# Fitting a minibinder to a response regulator's helical face

How does a small protein grip a surface that is both oily and acidic? The target, a response regulator transcription factor from an unclassified Methylobacter, poses this problem. One of its helices presents the nonpolar V18, I19, L23, L25 and L26 among small serines and the carboxylates of D21 and E28, while nearby loops add E16 and D113.

Target sequence, possibly one domain of the protein: MSINNLTSLVHLVDDEFVIRDSLTLLLESVGQMVRSFESAEAFLNGYDPAQPGCLLLDVRMPLMTGYELQDELLNRDINIPIIFISGHGYTDIPDSTKALKGDAVDFLEKPFDNKTLLERINEAIKKDSVFRETLTKKRRNTRAATV

Starting binder, 94 residues: MSKEFFKFFKEKLKKRLRKMRNKELAEKIIKVVDKAENAKEMKKGFDEVYEGEEKTKEVLMFRLVLLHIIQILNPNPETEEELEEAREEYKKVT

Structure prediction before any mutation:
């Protein structure tokens, strides 16, 4: 039993209601908390940095694409792990995105099944948990040195 | 797909269906969900309900949702073609 699934939130960003509705149903069926957003802007306005989890992000959206959202998250120093959903995976990925080696970025190409989706989400949630634990330790060490 | 996952999925799907405006359609789909023991049986039932309905925006939208779910639960080329066709039909009313 993974404690991460009980406290971690999958942030689902996709402009298609059908995709948001179907994926939410599937993820909730395994006890995974999900919050969906119809656009990149909606996600930026509603995102809570204190909420552990990951970002399940459609590449092609109107106005702000998934890659543009990733750029904005970097500009805001937001380190949420991202799983891109794409029918054209790596062929459409900008070189700057590929240069983020070691970052929590992953890709899920259509068509996919629920097993693959859940495995990638669990991996992303684990990466977020490790990152947040590391950040907490740095803050404790800095605070202890000044006291 | 585990029987436990399918059982919980059916409960979540039925809860979602009860929010539909078209209560008569929702009841028909819920009966399909209750009887189905796997994705193949569920799809067959969804197809039968869909064939008997007037193709309103809501019917077309739920056709897409249900087919997308079936494709994730049991990927196959036939369902992918049906999903593409349903997507085009939905575009015509949106």
């Amino acid at each position: 039993m993974s404690i991460n699934n009980l406290t971690s939130l999958v942030h689902l960003v996709d402009d298609e209601f059908v995709i948001r509705d179907s994926l939410t149903l599937l993820l909730e069926s395994v006890g995974q908390m999900v919050r969906s957003f119809e656009s990149a802007e909606a996600f930026l306005n509603g995102y809570d940095p204190a909420q552990p989890g990951c970002l399940l992000l459609d590449v092609r959206m109107p106005l702000m694409t998934g890659y543009e959202l990733q750029d904005e998250l970097l500009n805001r120093d937001i380190n949420i792990p991202i799983i891109f959903i794409s029918g054209h995976g790596y062929t459409d990925i900008p070189d700057s995105t590929k240069a983020l080696k070691g970052d929590a970025v992953d890709f899920l190409e259509k068509p996919f099944d629920n097993k693959t989706l859940l495995e990638r989400i669990n991996e992303a949630i684990k990466k977020d948990s490790v990152f947040r634990e590391t950040l907490t330790k740095k803050r404790r060490n800095t605070r202890a040195a000044t006291v | 797909m585990s029987k436990e996952f399918f059982k919980f999925f059916k409960e979540k799907l039925k809860k979602r269906l009860r929010k539909m405006r078209n209560k008569e359609l929702a009841e028909k789909i819920i009966k399909v969900v209750d009887k189905a023991e796997n994705a193949k049986e569920m799809k067959k039932g969804f197809d039968e309900v869909y064939e008997g309905e007037e193709k309103t925006k809501e019917v077309l939208m739920f056709r897409l949702v249900l087919l997308h779910i079936i494709q994730i639960l049991n990927p196959n080329p036939e369902t992918e073609e049906e999903l593409e066709e349903a997507r085009e039909e939905y575009k015509k009313v949106t």

Every structure and binding outcome here is predicted from a model of the interface, and none is measured. Each mutant carries replacements in the current lead, initially the starting binder, and is compared with it.

## Binder helices 1 and 4

What follows from L to A at position 64, I to D at 69 and P to A at 75? These residues touch the target's V18, S22 and D113, respectively. The mutant comes out far behind in the prediction, with no reliable placement on the target. Lost nonpolar surface or a buried carboxylate could be responsible, but the replacements cannot be judged separately.

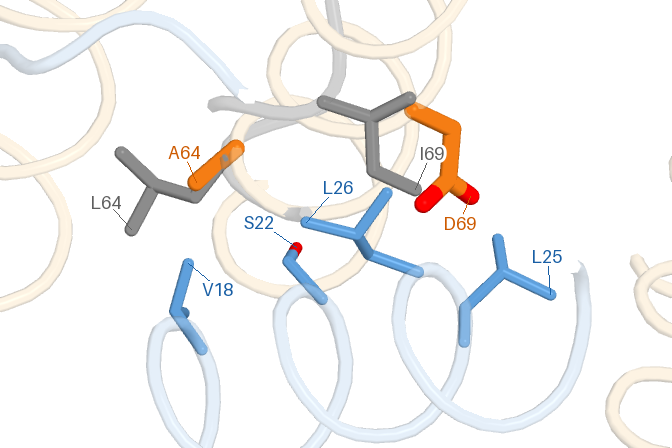
L to A at 64 and I to D at 69 near target V18, S22, L25 and L26, with old side chains gray, new ones orange and target residues blue. Only one of the repeated predictions is pictured each time, with dashes for its possible hydrogen bonds; some don't hold up in repeat predictions, and the text doesn't count them.

How about K to L at position 12, V to K at 65 and H to N at 68? K12 meets target E28, V65 covers V18 and D21, and H68 lies against I19, S22 and L23, hydrogen-bonding to S22. The predicted effect is strongly negative, and the binder finds no convincing pose. Helix 4 may suffer from the added charge or the missing ring, though neither is tested alone.

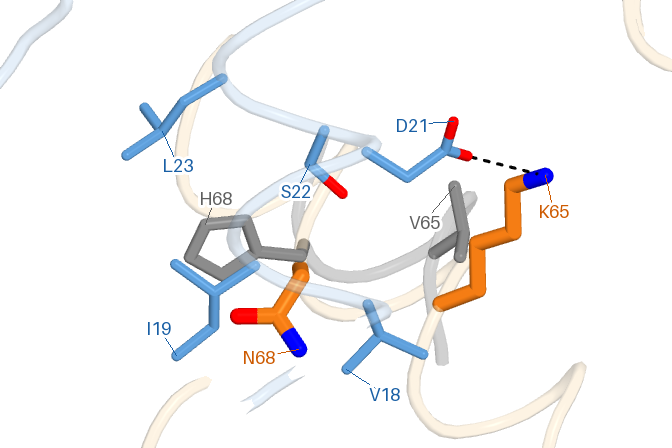
V to K at 65 and H to N at 68 beside target V18, I19, D21, S22 and L23.

What does R to F at position 16 do? The arginine rests on target D21 and L25 and forms a salt bridge with D21. This mutant is much less likely to bind, by the model, which cannot dock it with confidence. Phenylalanine could cover a leucine, but it has no charge to offer D21, and that is probably the cost.

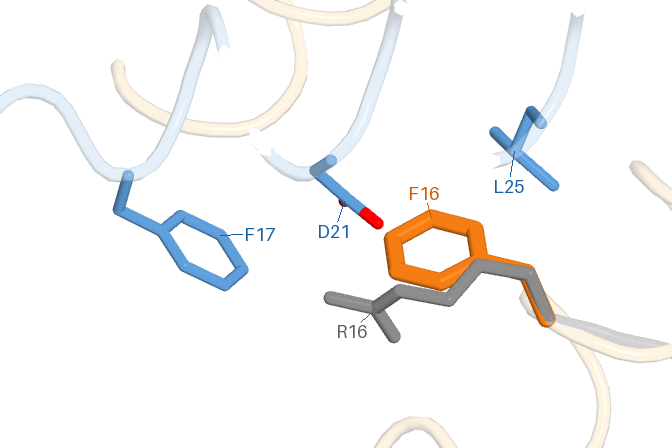
R to F at 16, laid onto the earlier pose, with target F17, D21 and L25.

Suppose we combine F to M at position 5, K to E at 12 and R to N at 87? F5 touches target S29 and V30, K12 touches E28, and R87 pairs with E16. The set is expected to hurt, and the pose becomes uncertain. Removing positive charges and adding a negative one plausibly clashes with an acidic surface, although the lost ring may also matter.

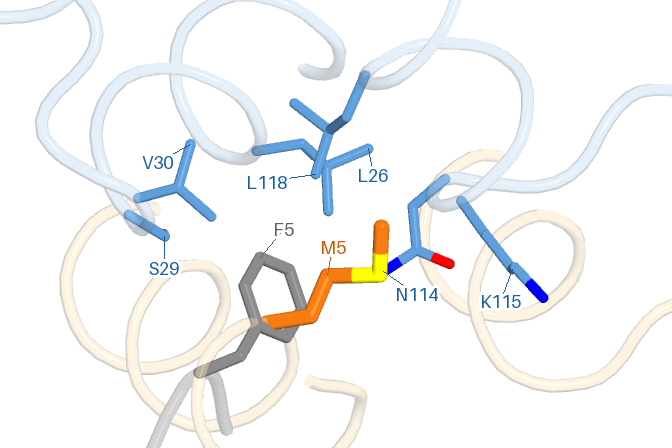
F to M at 5, laid onto the earlier pose, near target L26, S29, V30 and N114.

## Helix 4 and its neighbours

What comes of V to Y at position 65, where valine covers target V18 and D21? The replacement is predicted to be about neutral, so the lead is unchanged. Tyrosine keeps those partners, reaches S22 and hydrogen-bonds to D21. Helix 1 gains contact with target L25, but binder F9 leaves L26 and S29, and M61 leaves F17. The gains and losses may simply cancel.

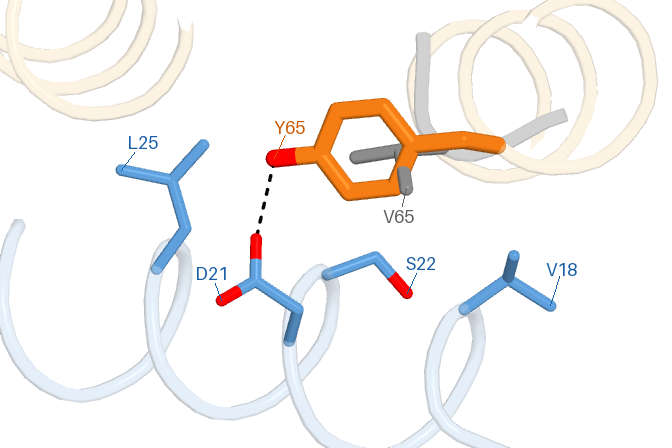
V to Y at 65 with target V18, D21, S22 and L25.

And R to Y at position 87, on helix 5, where arginine makes a salt bridge with target E16? The mutant comes out behind in the prediction. Tyrosine settles on target P111 and the pose shifts, separating binder K12 from E28, I72 from D113 and L73 from L26. The charge pair seems to help hold the binder's orientation.

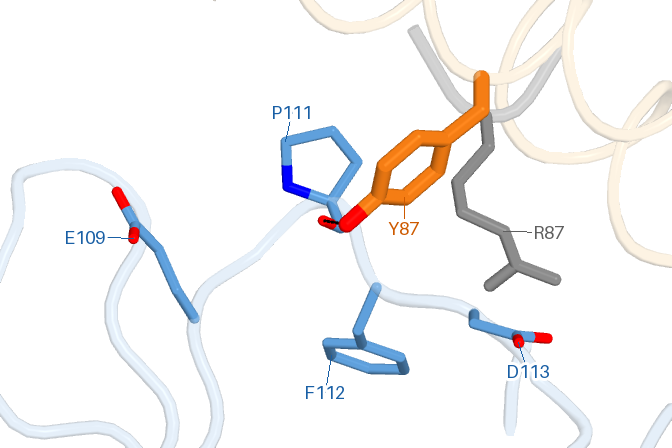
R to Y at 87, with the old binder laid onto the new pose, near target E109, P111, F112 and D113.

Where do L to N at position 13, V to I at 65 and I to T at 72 take us? L13 only grazes target L25, and V65 covers V18 and D21. I72 sits among L26, F112, D113 and N114, with a backbone hydrogen bond to N114. Together they are predicted to be highly deleterious, and no trustworthy complex emerges. A smaller, more polar residue at 72 is a reasonable but unproven suspect.

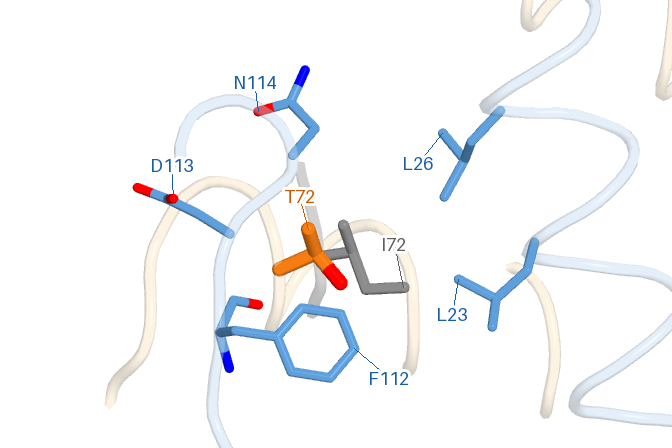
I to T at 72, laid onto the earlier pose, among target L23, L26, F112, D113 and N114.

What happens with K to L at position 12, V to Y at 65 and N to D at 76? K12 touches target E28, V65 touches V18 and D21, and N76 has no steady partner. This mutant comes out ahead in the prediction and becomes the current lead, carrying all three replacements forward.

L12 spans target L25, E28 and S29, Y65 again hydrogen-bonds to D21, and D76 makes no lasting contact. Binder F9 and L13 gain L25 and R16 gains T24, while a few contacts with V30, L26 and D113 lapse. Since Y65 alone was neutral, better burial of target L25 with L12 present is an attractive explanation, though this mutant cannot establish it.

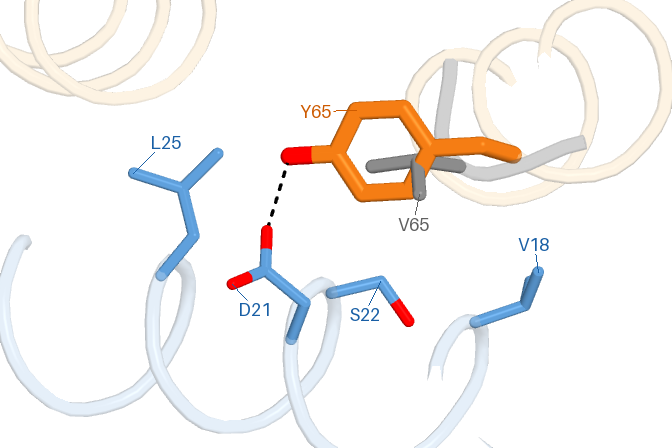
V to Y at 65 beside target V18, D21, S22 and L25.

What about H to D at position 68? In the current lead, the histidine lies against target V18 and S22. The model finds this mutant far less likely to bind and gives it no dependable pose. Aspartate probably covers less surface while forcing a negative charge into a partly nonpolar spot near target D21.

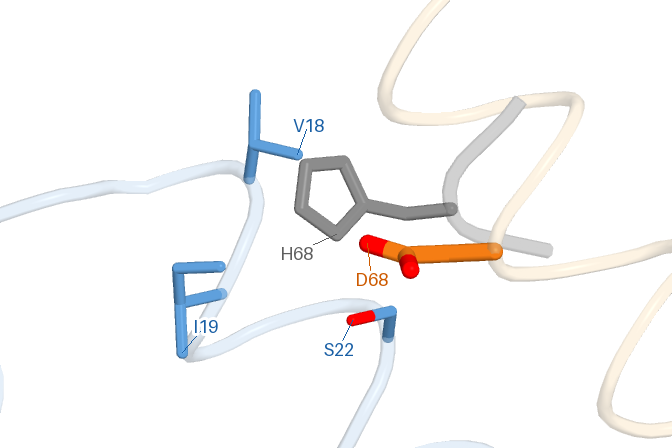
H to D at 68 with target V18, I19 and S22.

How does Y to Q at position 65 fare? The tyrosine covers target V18, D21 and S22 and hydrogen-bonds to D21. It is expected to hurt badly, and the placement is no longer secure. Glutamine can donate hydrogen bonds too, whereas valine served earlier without any. Nonpolar bulk over V18 therefore looks like the more basic need.

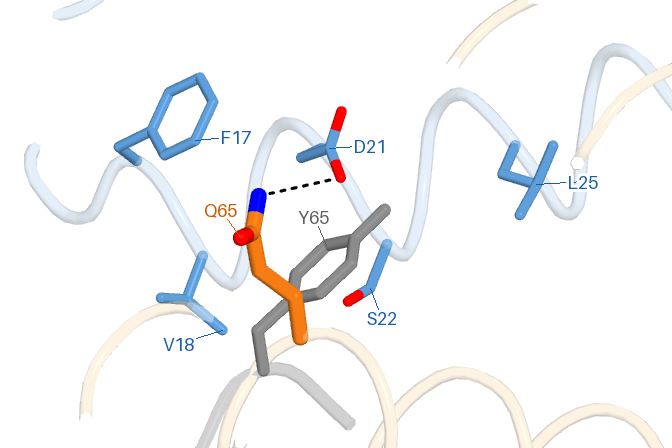
Y to Q at 65 with target F17, V18, D21, S22 and L25.

## Helix 1 along target L25, E28 and S29

Now what of F to M at position 9, L to F at 12 and M to L at 61? F9 touches target L25 and S29, L12 touches these and E28, and M61 touches F17 and V18. The predicted effect is large and negative, with no well-defined complex. All three positions stay hydrophobic, which suggests that shape matters, without showing where.

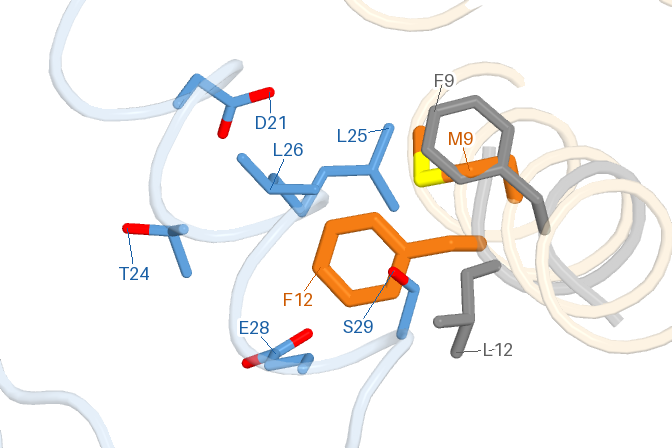
L to F at 12 and F to M at 9, laid onto the earlier pose, near target L25, L26, E28 and S29.

What does L to H at position 12 bring, where leucine lies across target L25, E28 and S29? The prediction puts it behind the current lead. Histidine keeps the same partners, while binder F5 gains L26 and V30 and M61 loses F17. A polar ring is probably a poorer cover for target L25.

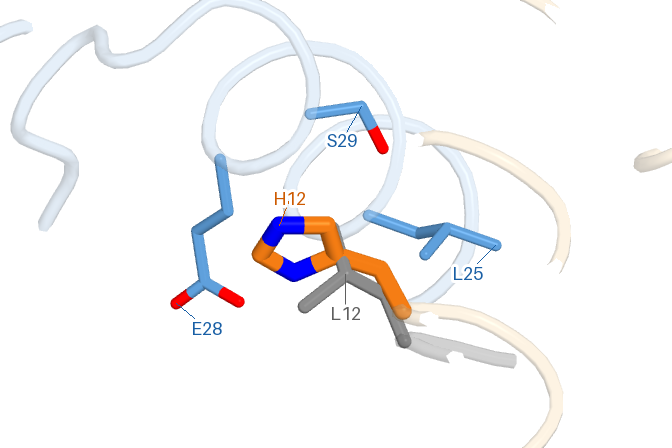
L to H at 12 with target L25, E28 and S29.

And L to K at position 12, restoring the original residue in place of the leucine on target L25, E28 and S29? This is predicted to be deleterious. Lysine touches the same residues but forms no salt bridge with E28. This isolates leucine's contribution to the lead, and together with histidine it suggests a preference for a nonpolar side chain here, despite the neighbouring acid.

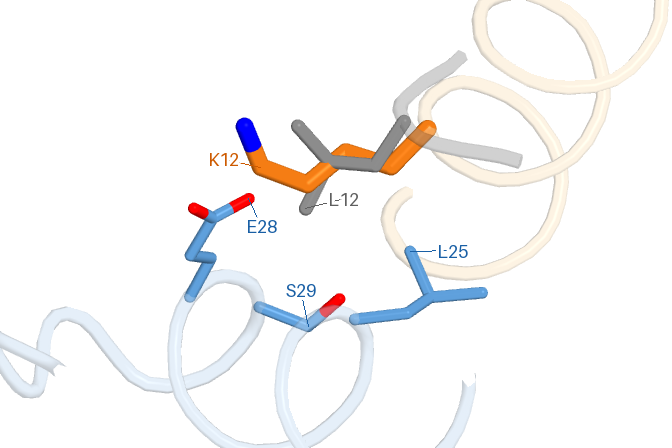
L to K at 12 with target L25, E28 and S29.

What results from L to V at position 12, R to N at 16 and E to K at 80? L12 covers target L25, E28 and S29, and E80 touches P111. R16 rests on D21, T24 and L25, making salt bridges with D21 and E28. The mutant falls far behind in the prediction, and its docking is unresolved. Losing the arginine fits the earlier result at 16, but the other replacements may contribute.

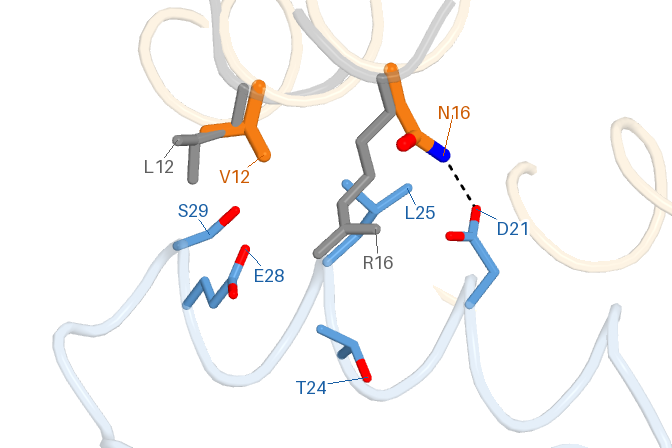
R to N at 16 and L to V at 12 near target D21, T24, L25, E28 and S29.

How about F to I at position 9, whose ring lies on target L25 and S29? The replacement is expected to hurt severely, leaving no credible pose. Isoleucine is also hydrophobic, but it is shorter and branches near the backbone, so it may fail to fill the ring's space.

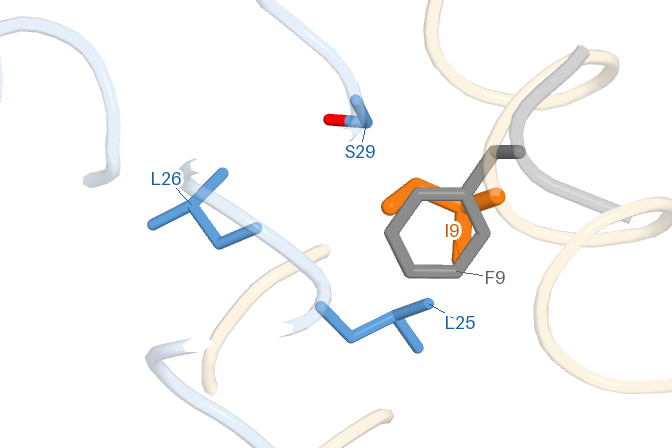
F to I at 9 with target L25, L26 and S29.

And next door, F to I at position 8, where the ring touches target S29? The predicted effect is positive, and I8 joins the current lead. It still touches S29. Binder F5 gains L26 and V30 and M1 reaches N114, while R16 leaves T24 and M61 leaves F17. A smaller residue may let helix 1 settle differently, but the contacts give no clear explanation.

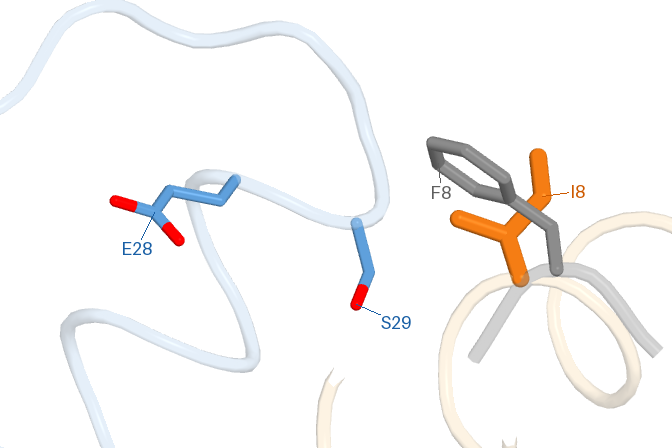
F to I at 8 with target E28 and S29.

## Helix 4 beside target E16, V18 and S22

What does L to Y at position 64 do, where leucine touches target V18? It is expected to help, and this mutant becomes the current lead. Tyrosine keeps V18 and also rests on E16, hydrogen-bonding to it. Binder H68 regains its hydrogen bond to S22 and F9 regains L26, while M1 leaves N114. A nonpolar ring with a hydroxyl tip seems well matched to a valine beside a carboxylate.

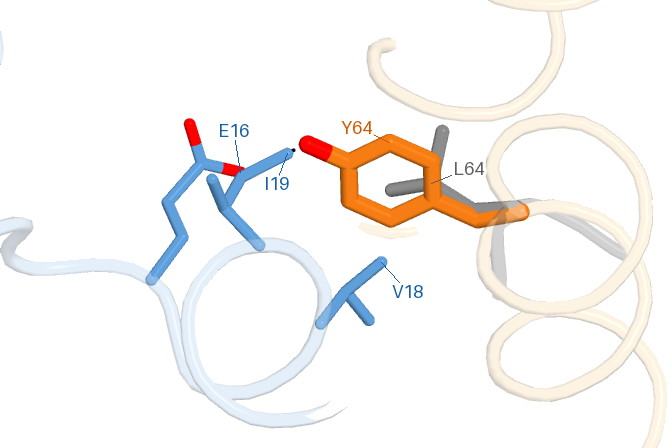
L to Y at 64 with target E16, V18 and I19.

What about I to F at position 69, where isoleucine meets target S22? This mutant is less likely to bind, by the model. The ring adds target L25 and binder Q71 reaches P111, but I72 loses S22 and L23, and F9 loses S29. The extra bulk probably crowds its neighbours away from the target.

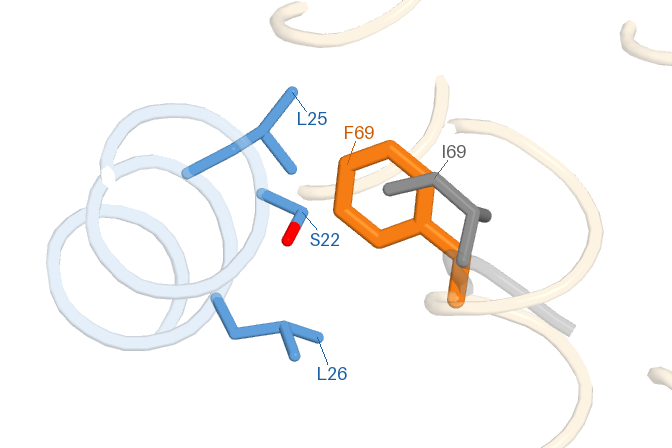
I to F at 69 with target S22, L25 and L26.

## The whole interface

The best design carries F to I at 8, K to L at 12, L to Y at 64, V to Y at 65 and N to D at 76. It comes out far ahead of the start in the prediction, with a confidently modelled interface.

Final binder: MSKEFFKIFKELLKKRLRKMRNKELAEKIIKVVDKAENAKEMKKGFDEVYEGEEKTKEVLMFRYYLLHIIQILNPDPETEEELEEAREEYKKVT

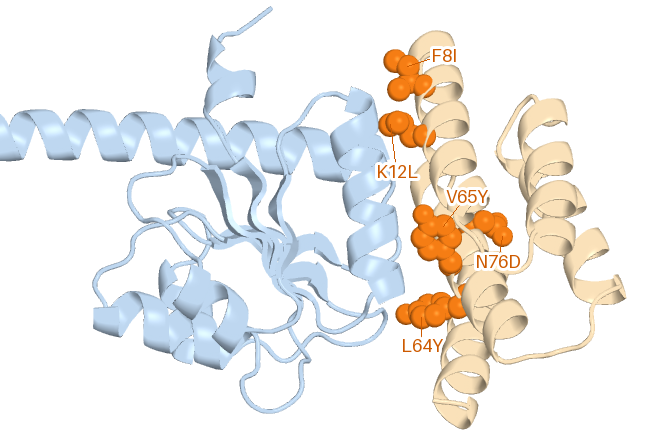
The final complex, with the target pale blue, the binder pale orange and side chains that differ from the start as orange spheres.

So what does this target want? On binder helix 1, the predictions favor nonpolar cover for target L25, L26 and S29, with phenylalanine at 9, leucine at 12 and the smaller isoleucine at 8. They favor arginine at 16, facing target D21 and E28, and at 87, facing E16.

On helix 4, they favor tyrosine at 64 and nonpolar bulk at 65, both over target V18, with histidine at 68 and isoleucine at 69 against S22. Binder F5 and I72 also carry the modelled interface, though neither was replaced alone.

The predictions argue against trading either arginine for an aromatic ring, and against histidine or lysine at 12, glutamine at 65 and aspartate at 68. Size matters too, so avoid shrinking the ring at 9 or crowding one into 69.